The target is a CENP-V/GFA domain-containing protein from Pseudoalteromonas.

Target sequence: MDKCVNVKCQCGKVRGVVSCGNRLFHNRVVCYCDDCQAFVGHLAQQNVLNEYGGSDVFQVSASQLTFTHGHEEIACLTVTREGVHRWFASCCNSPLGNTMNARWPLVGLLHSCIEENLDDVVGPPSGSVFCKFANAAIPVEIKGPWSHKRVVANLVLKIVLWRLLRKNTPSPFYRQGEPLVKPYCLVDKSN

Starting nanobody, numbered sequentially along the chain: QVQLQESGGGLVQPGGSLRLSCAASGLTSSIPAMGWFRQAPGKEREFVAMILWVGGRTDYADSVKGRFTISRDNGKNTVYLQMDSLKPEDTAVYYCAARVTVPPPGGVPTAEYSWGQGTQVTVSS

Modelled complex:
Amino acid sequence: MDKCVNVKCQCGKVRGVVSCGNRLFHNRVVCYCDDCQAFVGHLAQQNVLNEYGGSDVFQVSASQLTFTHGHEEIACLTVTREGVHRWFASCCNSPLGNTMNARWPLVGLLHSCIEENLDDVVGPPSGSVFCKFANAAIPVEIKGPWSHKRVVANLVLKIVLWRLLRKNTPSPFYRQGEPLVKPYCLVDKSN
Amino acid sequence: QVQLQESGGGLVQPGGSLRLSCAASGLTSSIPAMGWFRQAPGKEREFVAMILWVGGRTDYADSVKGRFTISRDNGKNTVYLQMDSLKPEDTAVYYCAARVTVPPPGGVPTAEYSWGQGTQVTVSS
Repeated sequence: MDKCVNVKCQCGKVRGVVSCGNRLFHNRVVCYCDDCQAFVGHLAQQNVLNEYGGSDVFQVSASQLTFTHGHEEIACLTVTREGVHRWFASCCNSPLGNTMNARWPLVGLLHSCIEENLDDVVGPPSGSVFCKFANAAIPVEIKGPWSHKRVVANLVLKIVLWRLLRKNTPSPFYRQGEPLVKPYCLVDKSN
Repeated sequence: QVQLQESGGGLVQPGGSLRLSCAASGLTSSIPAMGWFRQAPGKEREFVAMILWVGGRTDYADSVKGRFTISRDNGKNTVYLQMDSLKPEDTAVYYCAARVTVPPPGGVPTAEYSWGQGTQVTVSS
């Protein structure tokens, strides 16, 4: 039976639901990449990051997420012009999640916008990625049990599965191949 | 309204160095990033380097990577561009640029550049 988690921005205007499915339809990792840190920092929400600069990311397919309220408050940015789409609630600058494009099924939701304790729903993060960008050495107990290679391999397999099952549609973020909200770019090299 | 003040331009021989600085004032908006563009005579303005305000991630044009270094002063709204191993093709007006978010009333946030007046850098024998 599918477990359902609730998405909510800090002020409560943006709300949604996620069908978690079985373990083939979700994943959980901590991401330390520069752009994830820049996204959260731009929103002045550094408390979302762990003390080493990591984002707790709940990964699901696009079709598993539905927004129920506050669609008009959802905004999008990119760090660089061709970068990952980074979705947030503009009403309170709450980070929501990250996507690549309309064809790619992966949505990386930040735990900060999920009401439930994900440890209880899906278990702790399996591992960590991009650890070289962390602010300091990451304790072994925080990194998670899986090696970087195992984390990446598992994610690739899930993305392939989700793409074959066409779980990129319906999408909460894209319509007809285009983002529902035009993103703005933090570092725009063209001008 | 953000105001940007550049300094440090000038004339230098090939292989020489210059350090540009840019101070931002009048901050009533968020500035997620600051950096530098340049415009040579008869050419379009091109990206040189940018530093994100939070986290300090840097990005460079391929033509300057390894030779130019962008940095910022912690606790001040000032960015620097250290330009080493200068070449004649680096000759241009260098503009400080600040990325400013613009929250329109009742609308989706956008971002735009605020520009300095520019400082001339000339690399010539």

No binder here has been made or tested; all structures and binding effects are predictions.

The first candidate combines R57K and R99K. The binder's R57, in CDR2, forms a salt bridge with target D35, while R99, in CDR3, hydrogen-bonds to the backbone of target C185 and rests against L186. With both substitutions, engagement will likely be severely impaired. No reliable binding pose emerges. Lysine keeps the charge, so arginine's reach or hydrogen-bonding geometry may matter at one or both positions.

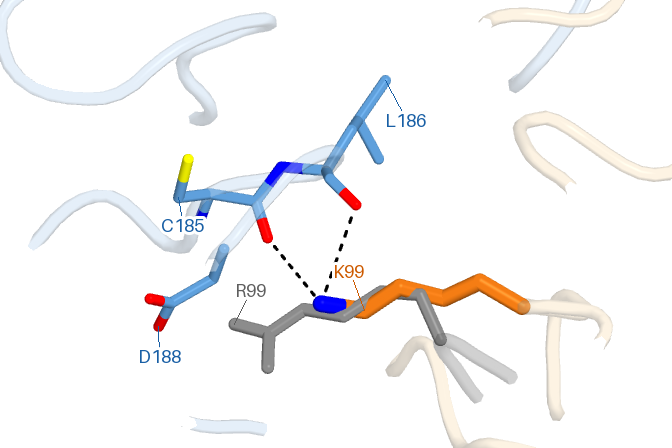
R99K beside target C185, L186 and D188, with the old side chain gray, the new one orange and target residues blue. The close-ups each come from a single predicted structure, whose polar contacts are dashed; the description keeps to bonds found in a majority of the models.

Y113N replaces a CDR3 tyrosine that lies against target D188 and hydrogen-bonds to its backbone. The variant shows essentially no change in predicted affinity, and the baseline stays. Asparagine only grazes target D188 and S190, suggesting that the ring is dispensable.

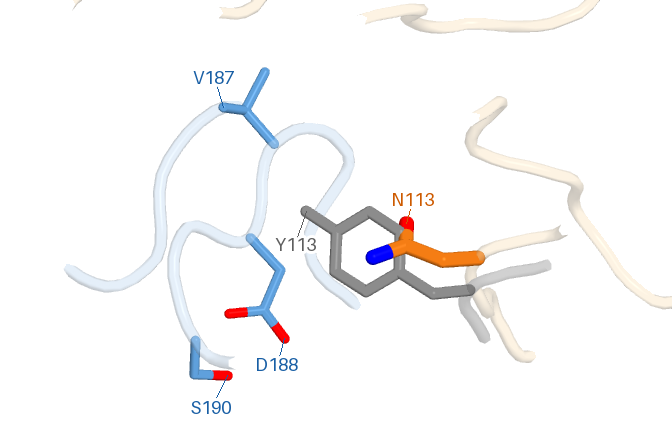
Y113N near target V187, D188 and S190.

P109I changes a CDR3 proline in contact with target S90 and Y184. Predicted engagement improves, and this becomes the baseline. Isoleucine keeps Y184 and trades S90 for target F88; a branched hydrophobic side chain probably suits these two aromatic neighbors better.

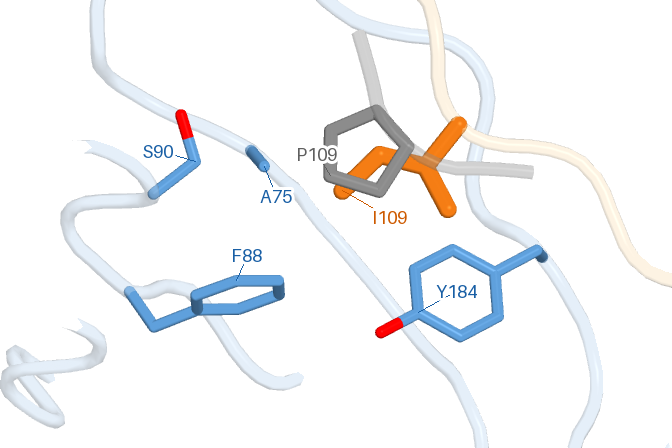
P109I among target A75, F88, S90 and Y184.

Y113F removes the hydroxyl from the tyrosine bonded to the target's D188 backbone. For this binder, it hinders predicted binding and is dropped. The ring still touches D188, and binder F37 picks up target S190, but the hydrogen bond is gone. Since asparagine is tolerated with little contact, the cost may come from leaving a wholly nonpolar group in polar surroundings.

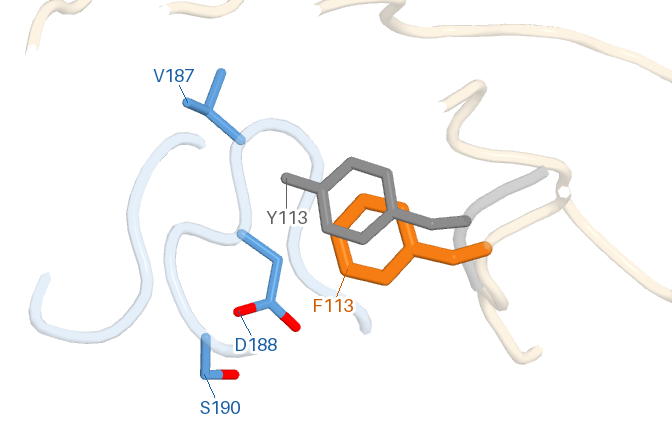
Y113F beside target V187, D188 and S190.

L52Y and V108W enlarge two residues: L52 in CDR2 sits against target A38 and V187, and V108 in CDR3 brushes target K182. If the binder takes on both, engagement will likely be greatly weakened, so neither is kept. The model cannot place the binder with confidence. Crowding is plausible, but either ring could be responsible.

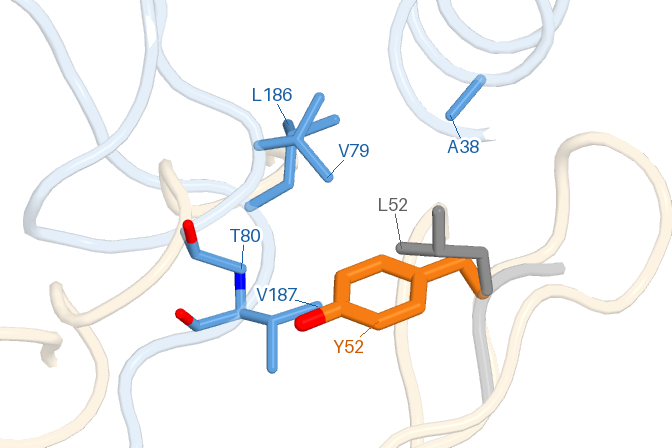
L52Y, overlaid on the earlier design's pose, near target A38, L186 and V187.

D59T removes a CDR2 aspartate that lies against target K189. Computed affinity is about unchanged, and the baseline stands. Threonine makes only faint contact with target V187 and K189, while binder W115 gains contact with target N191. The negative charge appears optional here.

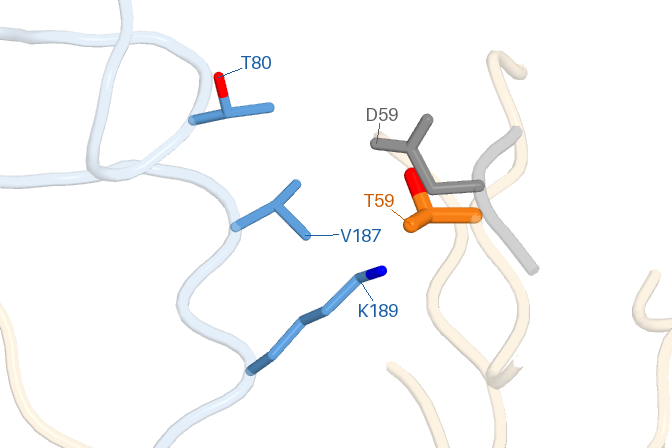
D59T near target T80, V187 and K189.

Y113I again replaces the tyrosine that touches and hydrogen-bonds to target D188. Predicted engagement falls far below the baseline, and the substitution is discarded. No dependable pose is found. Like phenylalanine, isoleucine offers no polar group, and its branching near the backbone may add a poor fit.

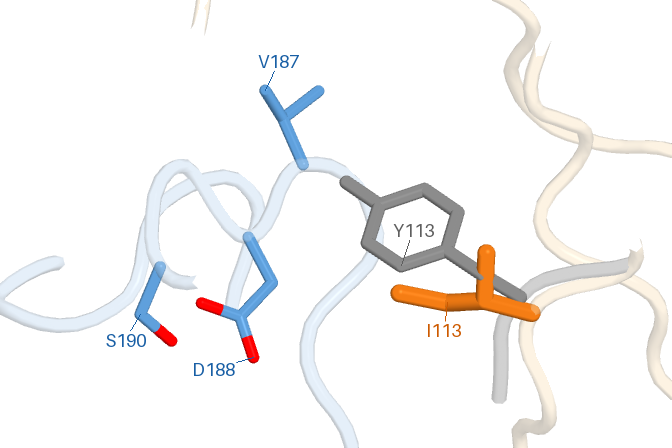
Y113I, overlaid on the earlier design's pose, beside target V187, D188 and S190.

R57T shortens the arginine paired with target D35. For this binder, it badly hinders predicted binding and is not retained. The pose becomes uncertain, probably because a short, neutral side chain cannot replace the salt bridge.

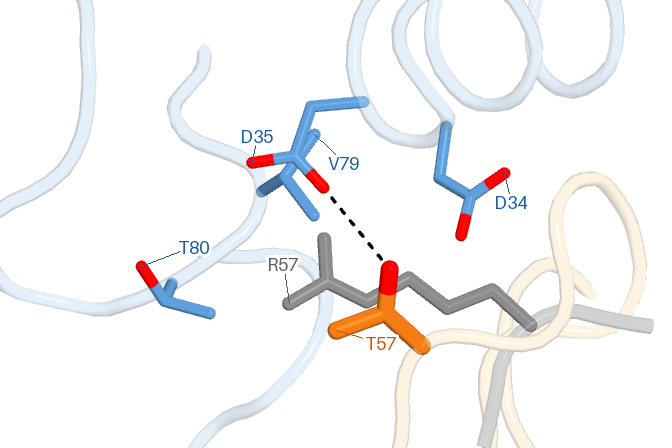
R57T near target D34, D35, V79 and T80.

R57Q puts a longer neutral residue in place of that same partner of target D35. With it, engagement will likely be heavily impaired, so arginine stays. Glutamine touches target D34 but forms no salt bridge. Length and polarity seem insufficient without a positive charge facing these aspartates.

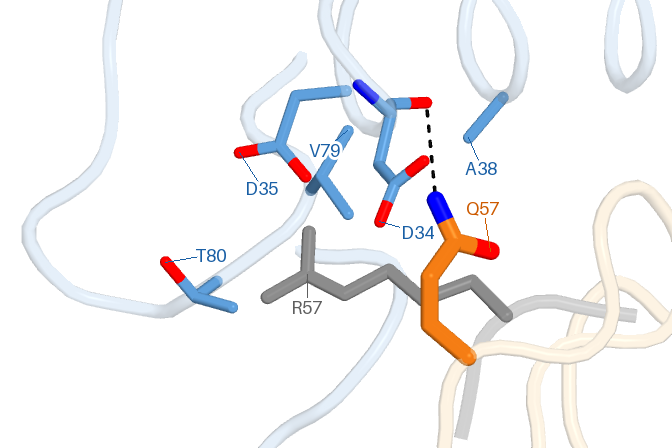
R57Q near target D34, D35 and A38.

P103K alters a CDR3 proline with no consistent target contact. The variant gains predicted affinity and becomes the baseline, alongside P109I. Lysine hydrogen-bonds to target S90, so its long, flexible side chain seems to add a polar contact that proline cannot make.

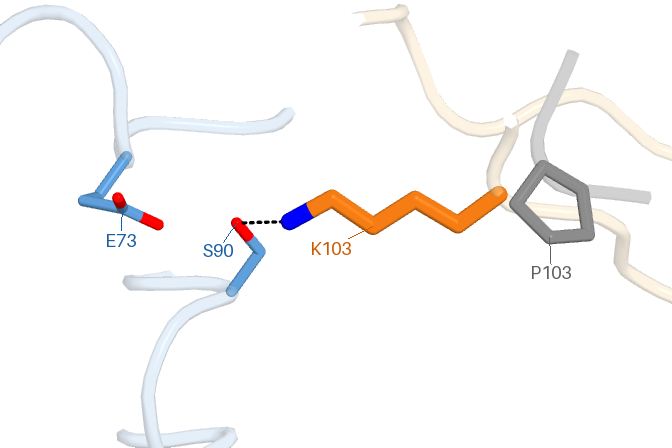
P103K near target E73 and S90.

A111F enlarges a CDR3 alanine nestled against target Y184. Modelled engagement is sharply reduced, and alanine is retained. No convincing pose remains, which suggests that this spot has too little room for a ring.

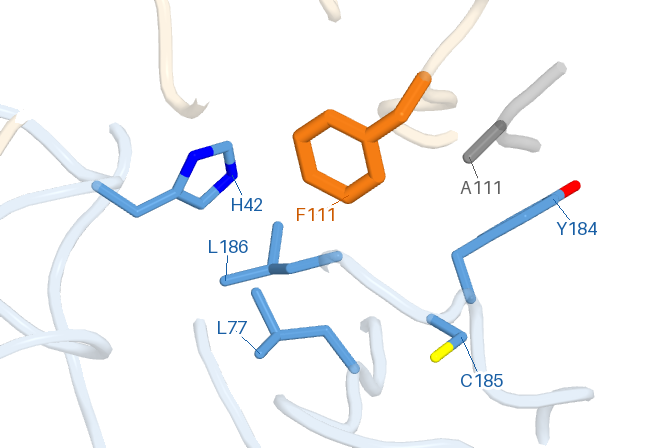
A111F among target H42, L77, Y184, C185 and L186.

T101V and Y113N come together in CDR3, where T101 contacts target Y184 and Y113 bonds to the target's D188 backbone. For this binder, the pair helps predicted binding, and both join the baseline. Valine stays against Y184, and asparagine now makes the D188 backbone hydrogen bond. Binder R99 also gains contact with D188, and binder K103 bonds to the backbone of target S90. Swapping threonine's hydroxyl for a methyl may suit the aromatic neighbor, but T101V is never tried alone, so the credit belongs to the pair.

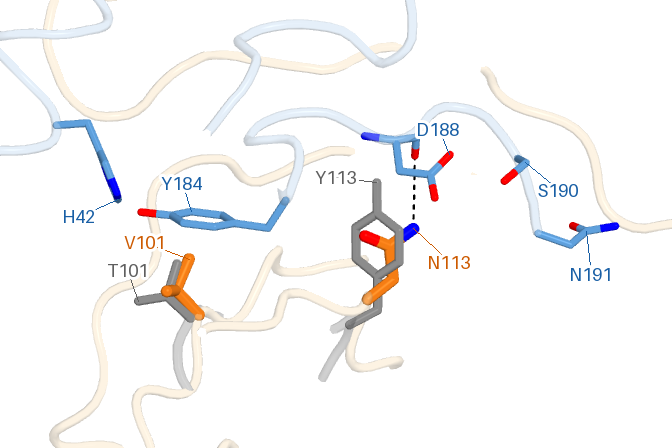
T101V and Y113N with target H42, Y184, D188, S190 and N191.

V102R changes a CDR3 valine that has no lasting contact with the target. If the binder takes it on, engagement will likely be preserved, and the baseline is unchanged. Arginine finds no steady partner either, which probably explains the indifference.

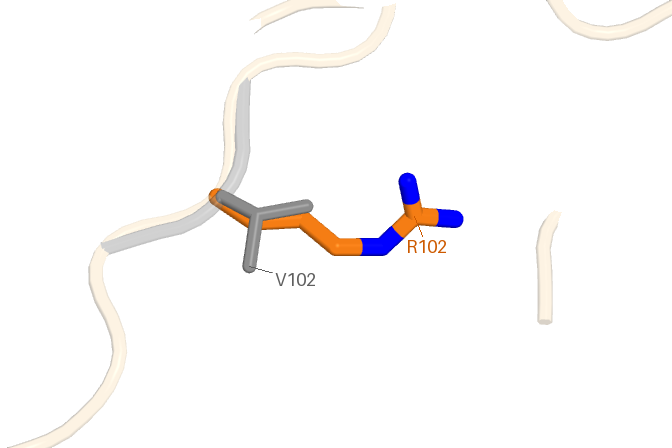
V102R, with no target residue close enough to be drawn.

R99Y and V101F introduce two aromatics. Binder R99 bonds to the target's C185 backbone, touches L186 and forms a salt bridge with D188, though it lies near the like-charged target R81; binder V101 rests on target Y184. The variant suffers a large loss in predicted affinity and is set aside. The binder adopts a different pose, with Y99 against target V160 and R163, and F101 lacking steady contact. Lost arginine interactions, added bulk or both could be the cause.

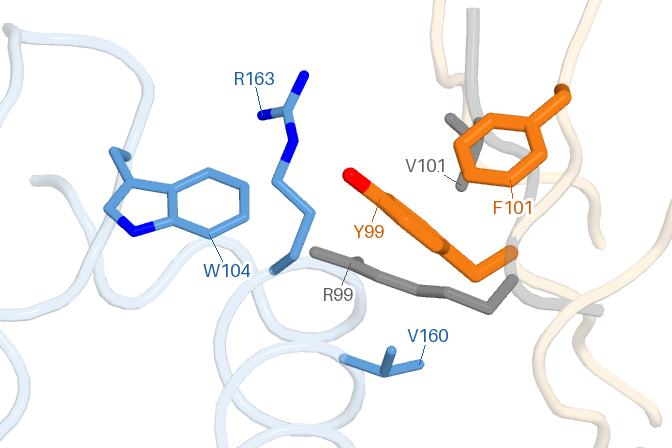
R99Y and V101F near target W104, V160 and R163, with the earlier binder overlaid on the variant's pose.

P32M and M50I change a CDR1 proline touching target H42 and L186 and a CDR2 methionine touching target V187. Predicted engagement drops far below the baseline, and neither is carried forward. The model settles on no trustworthy pose. Losing proline's rigidity or methionine's flexible reach might disturb the fit, but the two effects cannot be separated.

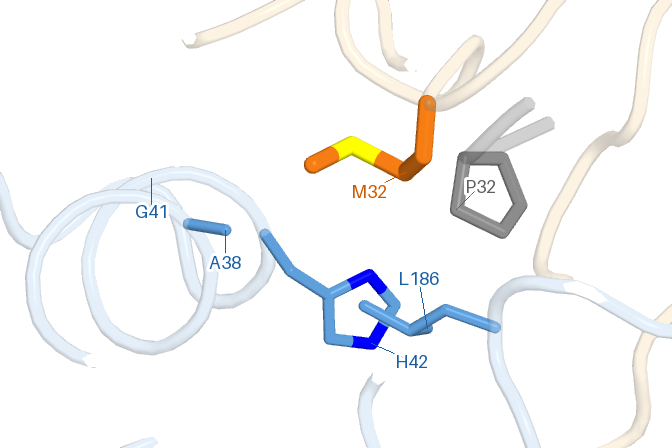
P32M among target A38, G41, H42 and L186.

R99W and T110L replace the arginine engaging target C185, L186 and D188, and a CDR3 threonine that skims target Y184. For this binder, they strongly hinder predicted binding and are dropped. Tryptophan touches target V187 and bonds to the D188 backbone, while leucine has no stable contact. The pose shifts: binder P32 loses target H42, binder V54 loses target G41, and binder R57 loses its salt bridge to target D34. Removing R99 is a plausible cause, though T110L may contribute.

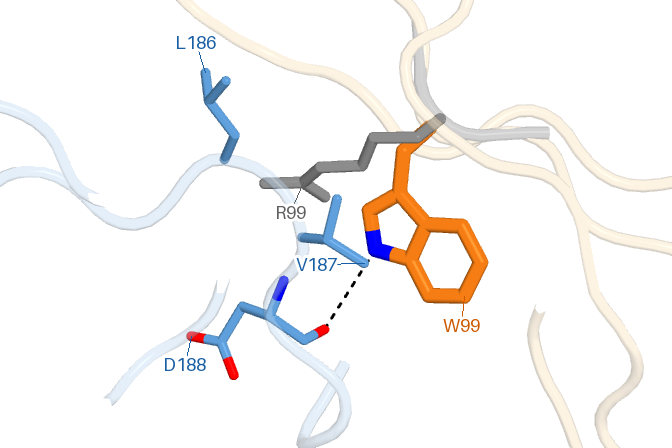
R99W near target L186, V187 and D188, with the earlier binder overlaid on the variant's pose.

The best design overall carries T101V, P103K, P109I and Y113N. It is predicted to bind far better than the starting nanobody, with a confidently modelled interface.

Final sequence: QVQLQESGGGLVQPGGSLRLSCAASGLTSSIPAMGWFRQAPGKEREFVAMILWVGGRTDYADSVKGRFTISRDNGKNTVYLQMDSLKPEDTAVYYCAARVVVKPPGGVITAENSWGQGTQVTVSS

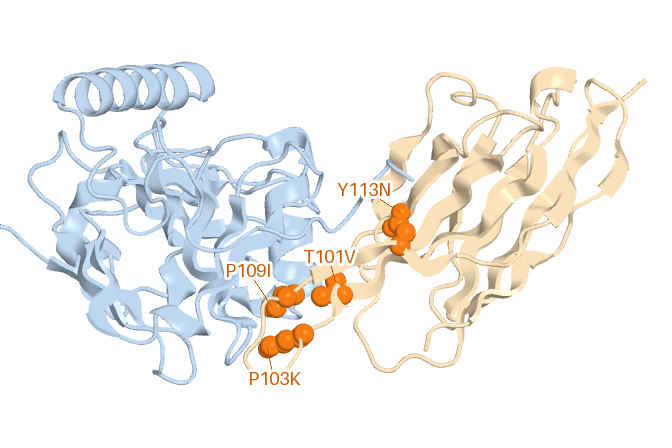
The final complex, with the target pale blue, the binder pale orange and the substituted side chains as orange spheres.

The predictions favor a binder that grips the target's stretch from Y184 to N191 while holding its acidic D34 and D35. Arginine at binder position 57 serves those aspartates, and neither neutral replacement maintains predicted binding. Arginine at binder 99 bonds to the target's C185 backbone and pairs with D188. Every candidate replacing it fares far worse, although each includes a second substitution.

Around target Y184 and F88, the models prefer modest aliphatic side chains: isoleucine at binder 109, valine at 101 and alanine at 111. They also favor lysine at binder 103 to reach target S90, and a polar residue, asparagine or tyrosine, at binder 113 beside target D188. Binder P32, M50 and L52, which cover target H42, L186 and V187, are best left alone on the evidence of paired substitutions. Binder positions 59 and 102 each tolerate the one change tried. The choices to avoid are a neutral residue at 57, a purely hydrophobic one at 113, and added aromatic bulk, most clearly at 111.